# Design review of a minibinder against a Microvirga TonB C-terminal domain-containing protein

Target sequence: MFVLMGAIPAQALSKSEKTALVGILVAQIARCYSPAPGQTEAAIIKLHLERNGSVADLQVLEPQPNSETNQAVIQAAERAIRRCAHFEIPAKFGASYDLWKRVTIQLGR

Starting binder, 81 residues: MSEEDIEILREYEDMLRKYGPMAHVELDSEGEDRFLLARKLLRYLEEDGSPEVRRLARRFKETGDPDIFEELIEAVEAEQQ

Computed backbone of the complex, before any changes:
Amino acid sequence: MFVLMGAIPAQALSKSEKTALVGILVAQIARCYSPAPGQTEAAIIKLHLERNGSVADLQVLEPQPNSETNQAVIQAAERAIRRCAHFEIPAKFGASYDLWKRVTIQLGR
Amino acid sequence: MSEEDIEILREYEDMLRKYGPMAHVELDSEGEDRFLLARKLLRYLEEDGSPEVRRLARRFKETGDPDIFEELIEAVEAEQQ
């Protein structure tokens, strides 16, 4: 037991807890997101979150930056993450960090 | 299109109804990124589906309406019989 006191074991999440955590994240990012004018594509992004909920890394997966419209979609997604570079994660989810340290977010339809 | 593909689309529909069309989040710890798969399936249906399937896929893209998405799934299911 002594060696394990320095480690935080990952905790499983029930289906209802996953739903709650997803809803918490959706609500927070929704406050920071404004769709690009005339947007017809969603942005798909991957985030790496630190234990404290700060955004450590952002990768835009879609769309390709091959048109002005797509570039605006990407810029709107990047702007949302810059505005919300920190997510508030309830303390009860701290032991489950390995489950939410990486997320994929769709912004727009 | 497989039974698993239909399940992926129905999971996506549940997310649309719960959270709306403007933002979705998936925890990557759950394995594959299933809403990325759903979006690839939607793209496939829009490009290579039957005329009715393509029409519904385009209508969903324009509206974000989960009822149109349900009609799309139903059309796909009907065509696989």

The site combined a target strand, Arg102 to Leu107, with a neighboring helix bearing Val22, Leu25 and Val26. The binder paired its first strand with that target strand and set its second helix against the target's Ile44, Thr104 and Gln106. Binding was never measured, and all structures and outcomes here are computed predictions. Each candidate was made from the best design so far, called the parent.

1. G64E replaced a binder loop glycine that grazed the target's Arg109. The candidate was predicted to underperform the parent and was dropped. Its placement on the target was uncertain; the loop may have needed the backbone freedom of glycine.

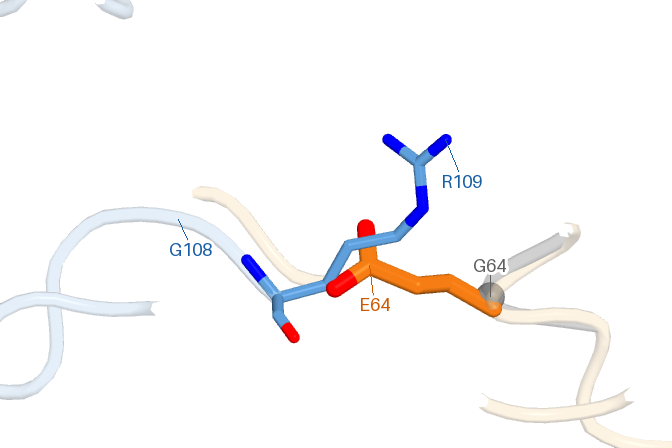
G64E overlaid on the parent's pose near target Gly108 and Arg109, with the old side chain gray, the new one orange and target residues blue. Dashes in these pictures mark polar contacts in a single prediction; only those that persist from model to model count as bonds in the text.

2. S29E changed a loop serine that touched the target's Leu99 and hydrogen-bonded to its backbone. The binder was predicted to bind as before, and the parent stayed. Glu29 found no lasting partner, but a new hydrogen bond from binder Glu32 to target Thr104 may have compensated.

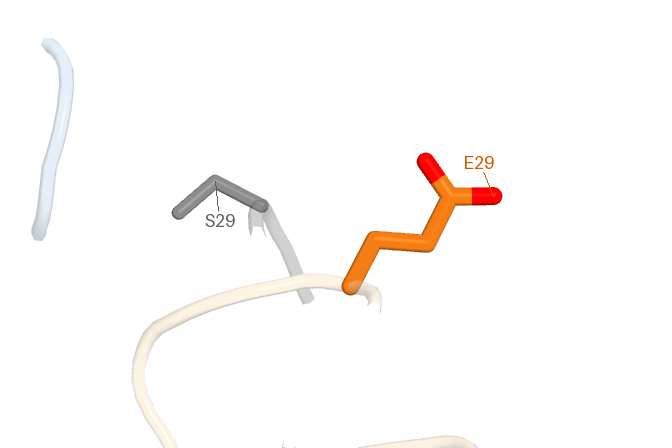
S29E, with the parent overlaid on the new pose and no target residue near enough to draw.

3. S29V exchanged the same serine, beside target Leu99, for valine. The modelled complex appeared less stable than the parent's, so serine remained. No reliable pose emerged. Since glutamate had been tolerated, valine's branching next to the backbone was a likelier cause than the missing hydroxyl.

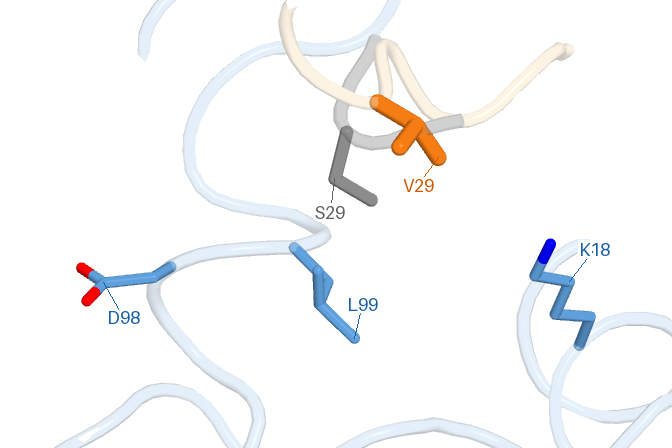
S29V with target Lys18, Asp98 and Leu99.

4. F35T removed a ring in the second helix that lay against target Thr104 and Gln106. This binder was expected to bind about as avidly as the parent and was not kept. Thr35 only brushed Gln106, suggesting that the ring was dispensable.

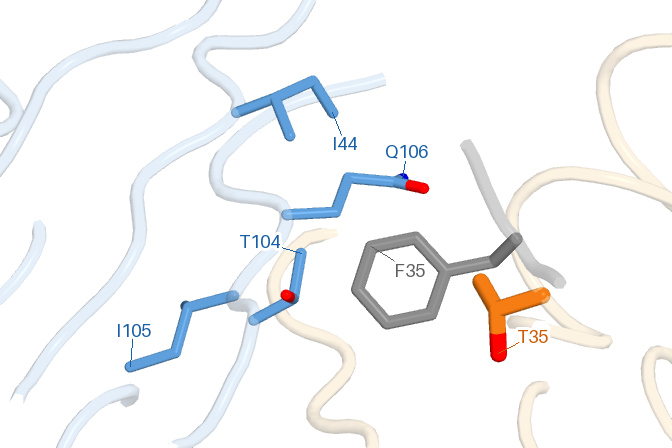
F35T with target Ile44 and Thr104 to Gln106.

5. A23V enlarged a strand alanine that scarcely reached target Val26, Ile29, Gln106 and Leu107. The candidate outperformed the parent in the prediction and replaced it. Val23 nestled against target Val26, Ile29, Ala30 and Leu107. Its two extra methyl groups probably filled a hydrophobic hollow between the target's helix and strand, and valine also suits a strand backbone.

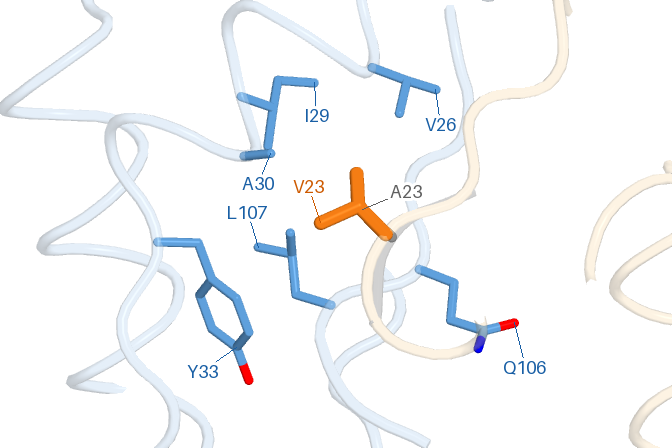
A23V with target Val26, Ile29, Ala30 and Leu107.

6. V23P put proline in place of the valine occupying that hollow. The binder was predicted to bind far less readily, and valine stayed. No dependable pose was found. Proline lacks a backbone NH and restricts the chain's angles, so it probably distorted the pairing strand.

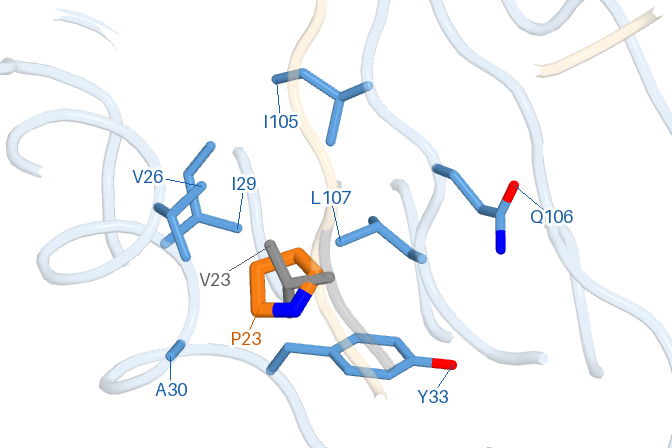
V23P with target Val26, Ile29, Ala30 and Leu107.

7. R39T shortened an arginine in the second helix that rested on target Gln106. With this mutation the computed complex looked less stable, and the parent stood. Thr39 hardly reached target Ile44 or Gln106, and binder Pro21 lost its contacts with target Gln106 and Arg109. Threonine was perhaps too short to cover this surface.

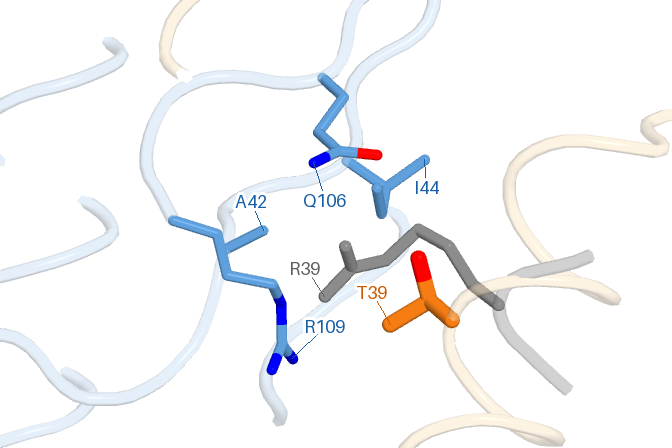
R39T with target Ala42, Ile44, Gln106 and Arg109.

8. M22I altered a loop methionine that lay across target Pro35, Gly108 and Arg109 and shared a backbone hydrogen bond with Gly108. The binder was expected to bind far less avidly than the parent and was discarded. It could not be placed reliably. Branched isoleucine may have fitted poorly where slender, flexible methionine had allowed the backbones to meet.

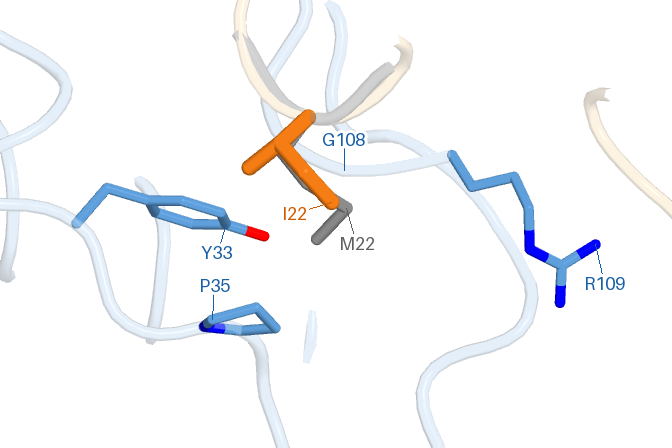
M22I with target Tyr33, Pro35, Gly108 and Arg109.

9. R43K swapped an arginine in the second helix that formed a salt bridge with target Glu62. The candidate's predicted standing matched that of the parent, which was retained. Lys43 kept the charge but held no steady contact, so the bridge probably contributed little.

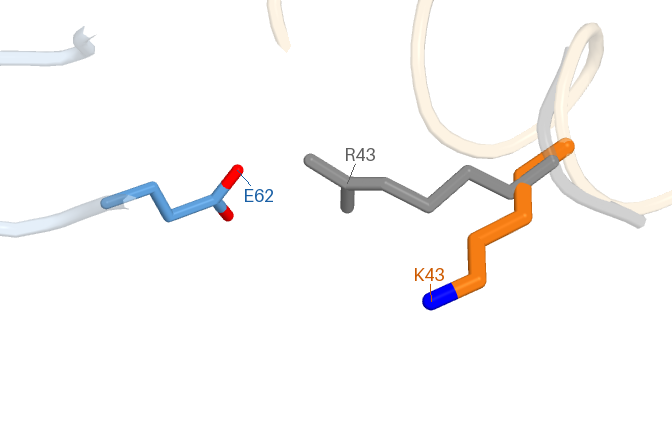
R43K with target Glu62.

10. P21I replaced a loop proline that touched target Arg109 and hydrogen-bonded through its backbone to target Gln106. The binder was modelled as binding less readily, and proline stayed. Ile21 still met Arg109, but the hydrogen bond disappeared, and binder Tyr19 lost contact with target Thr19, Gly23 and Val26. Proline's rigidity may have held the first helix in position.

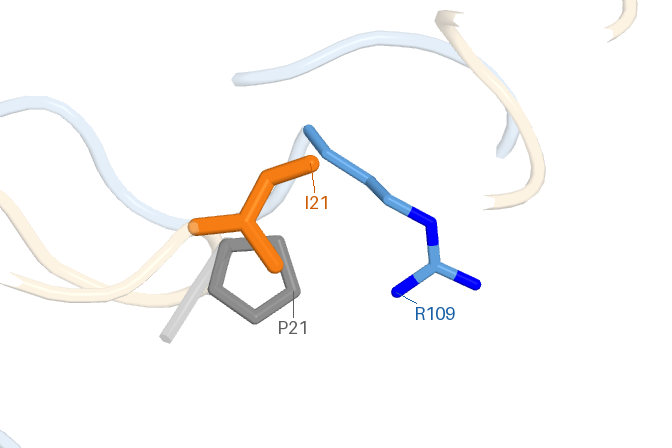
P21I with target Arg109.

11. E26T changed a strand glutamate paired through its backbone with target Thr104. The predicted complex appeared about as stable as the parent's, and the mutation was not adopted. Thr26 kept the pairing while nearby contacts shifted, suggesting that the backbone mattered more than the side chain here.

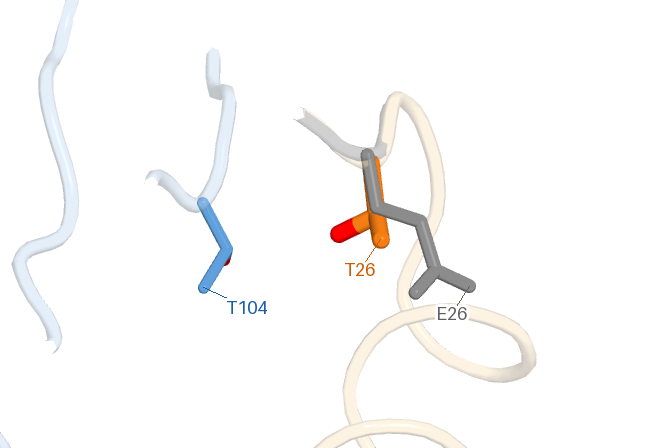
E26T with target Thr104.

12. H24Q replaced a strand histidine that leaned on target Gln106 and paired with its backbone. This binder was expected to bind more avidly and became the parent. Gln24 preserved both interactions, and binder Arg39 gained a hydrogen bond to the backbone of target Arg109. The more flexible glutamine may have let its neighbors settle better.

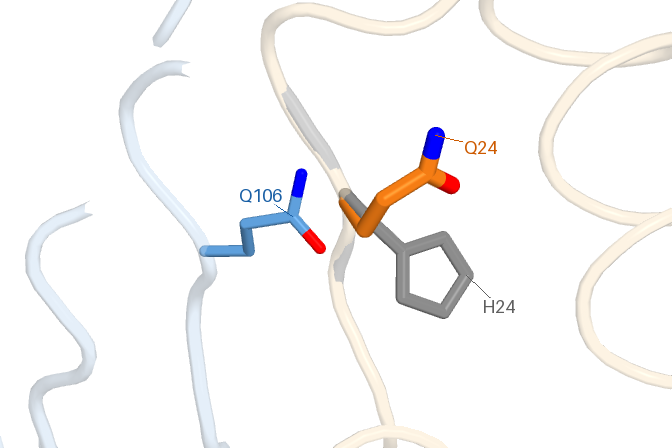
H24Q with target Gln106.

13. R39Q removed the arginine that now lay against target Gln106 and hydrogen-bonded to both it and the Arg109 backbone. The candidate was predicted to fall behind the parent and was set aside. Gln39 touched target Ile44 and hydrogen-bonded to Gln106 but no longer packed against it. As with threonine, binder Pro21 lost contacts, so poorer cover of Gln106 may have loosened this region.

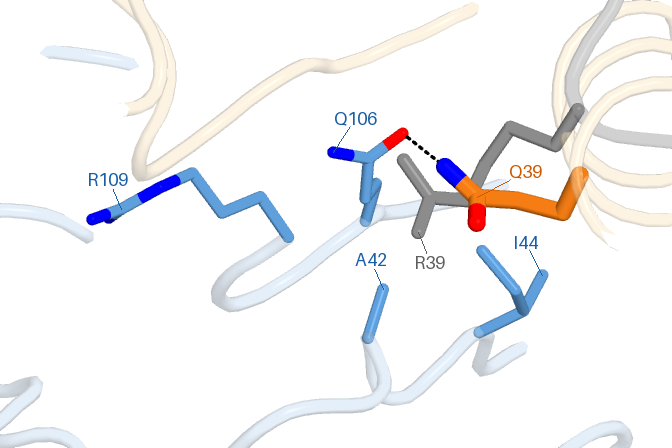
R39Q with target Ala42, Ile44, Gln106 and Arg109.

14. F35L exchanged the phenylalanine now lying over target Thr104, Ile105 and Gln106. The binder was predicted to bind more readily, and the mutation was carried forward. Leu35 covered the same residues, while binder Leu36 reached target Leu61. Leucine possibly fitted more easily than the ring while retaining the packing that threonine had lacked.

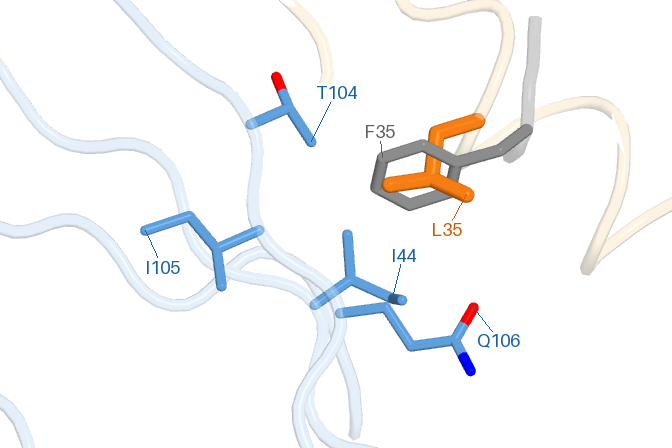
F35L with target Ile44 and Thr104 to Gln106.

15. K40R changed a lysine in the second helix that only skimmed target Glu62. Carrying it, the modelled complex seemed about as stable as before, so lysine stayed. Arg40 formed a salt bridge with that glutamate, while binder Leu36 lost target Leu61. The changes may have cancelled, or competition from water may have left the bridge worth little.

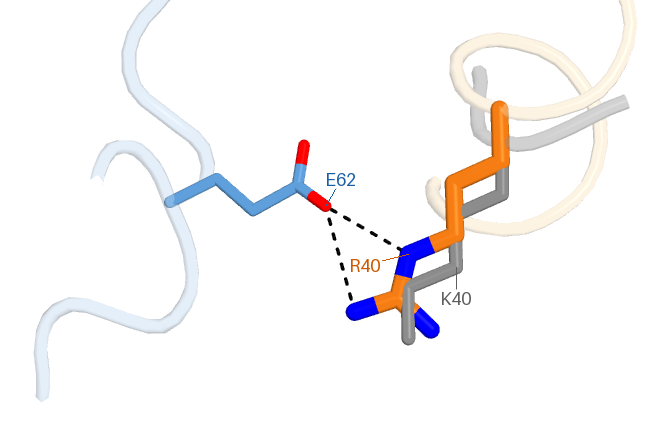
K40R with target Glu62.

16. R39L placed leucine where arginine rested against target Gln106. The binder was expected to bind about as avidly as the parent, which remained. Leu39 packed against target Ile44 and Gln106. Alongside threonine and glutamine, this suggested that covering Gln106 mattered more than charge, although each was tested in a different parent.

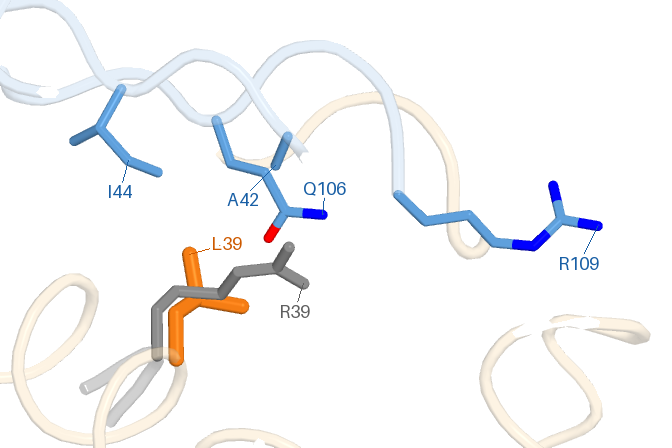
R39L with target Ala42, Ile44, Gln106 and Arg109.

17. Y19F removed the hydroxyl from a tyrosine in the first helix that sat on target Val22, Gly23 and Val26. The candidate was predicted to outperform the parent and succeeded it. Phe19 kept those contacts, while binder Leu27 and Asp28 gained target Leu21 and Leu99, respectively, and gave up others. The hydroxyl's earlier bond to the target's Thr19 backbone was already absent in the parent, so a plain ring probably suited this nonpolar patch better.

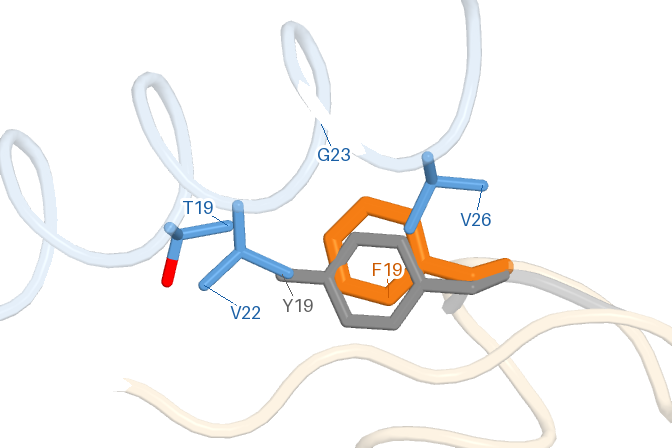
Y19F with target Thr19, Val22, Gly23 and Val26.

18. D28L replaced a loop aspartate that touched target Leu99, paired with its backbone and formed a salt bridge with target Arg102. Predicted binding was much as before, and aspartate stayed. Leu28 lay against target Lys46, Arg102, Val103 and Thr104 and paired with the Arg102 backbone, apparently trading a charge interaction for packing of similar value.

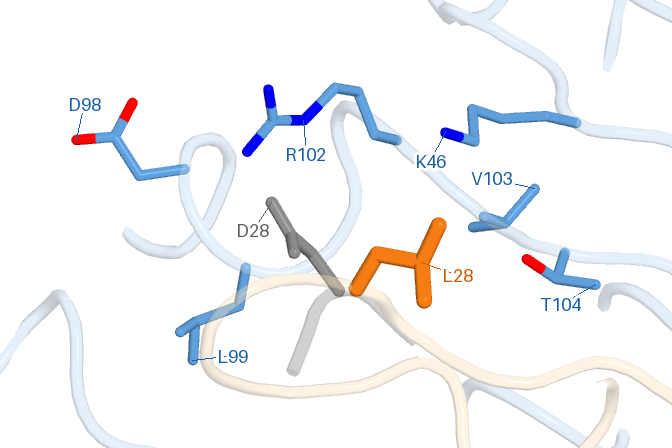
D28L with target Lys46, Leu99 and Arg102 to Thr104.

The best design was candidate 17, which combined A23V, H24Q, F35L and Y19F. It was predicted to be far better than the starting binder, and its interface was modelled with confidence.

Final sequence: MSEEDIEILREYEDMLRKFGPMVQVELDSEGEDRLLLARKLLRYLEEDGSPEVRRLARRFKETGDPDIFEELIEAVEAEQQ

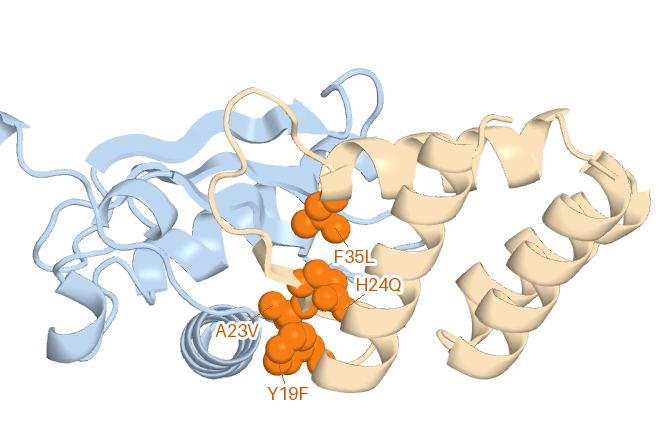
The whole final complex, with the target pale blue, the binder pale orange and the side chains changed from the start as orange spheres.

The predictions favored a binder whose backbone at positions 22, 24 and 26 paired with target Gly108, Gln106 and Thr104, with well-fitted hydrophobic side chains on either side. On the binder, that meant phenylalanine at 19 against the target helix, valine at 23 in the hollow beside it, and leucine at 35 over the target strand. They also favored rigid proline at 21, flexible methionine at 22, glutamine over histidine at 24, and arginine or leucine at 39 to cover target Gln106.

Binder positions 26, 28, 40 and 43 tolerated the mutations tried, and making or breaking a salt bridge to target Glu62 changed predicted binding little. The choices to avoid were proline at 23 and isoleucine at 22 above all, followed by isoleucine at 21, valine at 29, threonine or glutamine at 39, and glutamate in place of Gly64.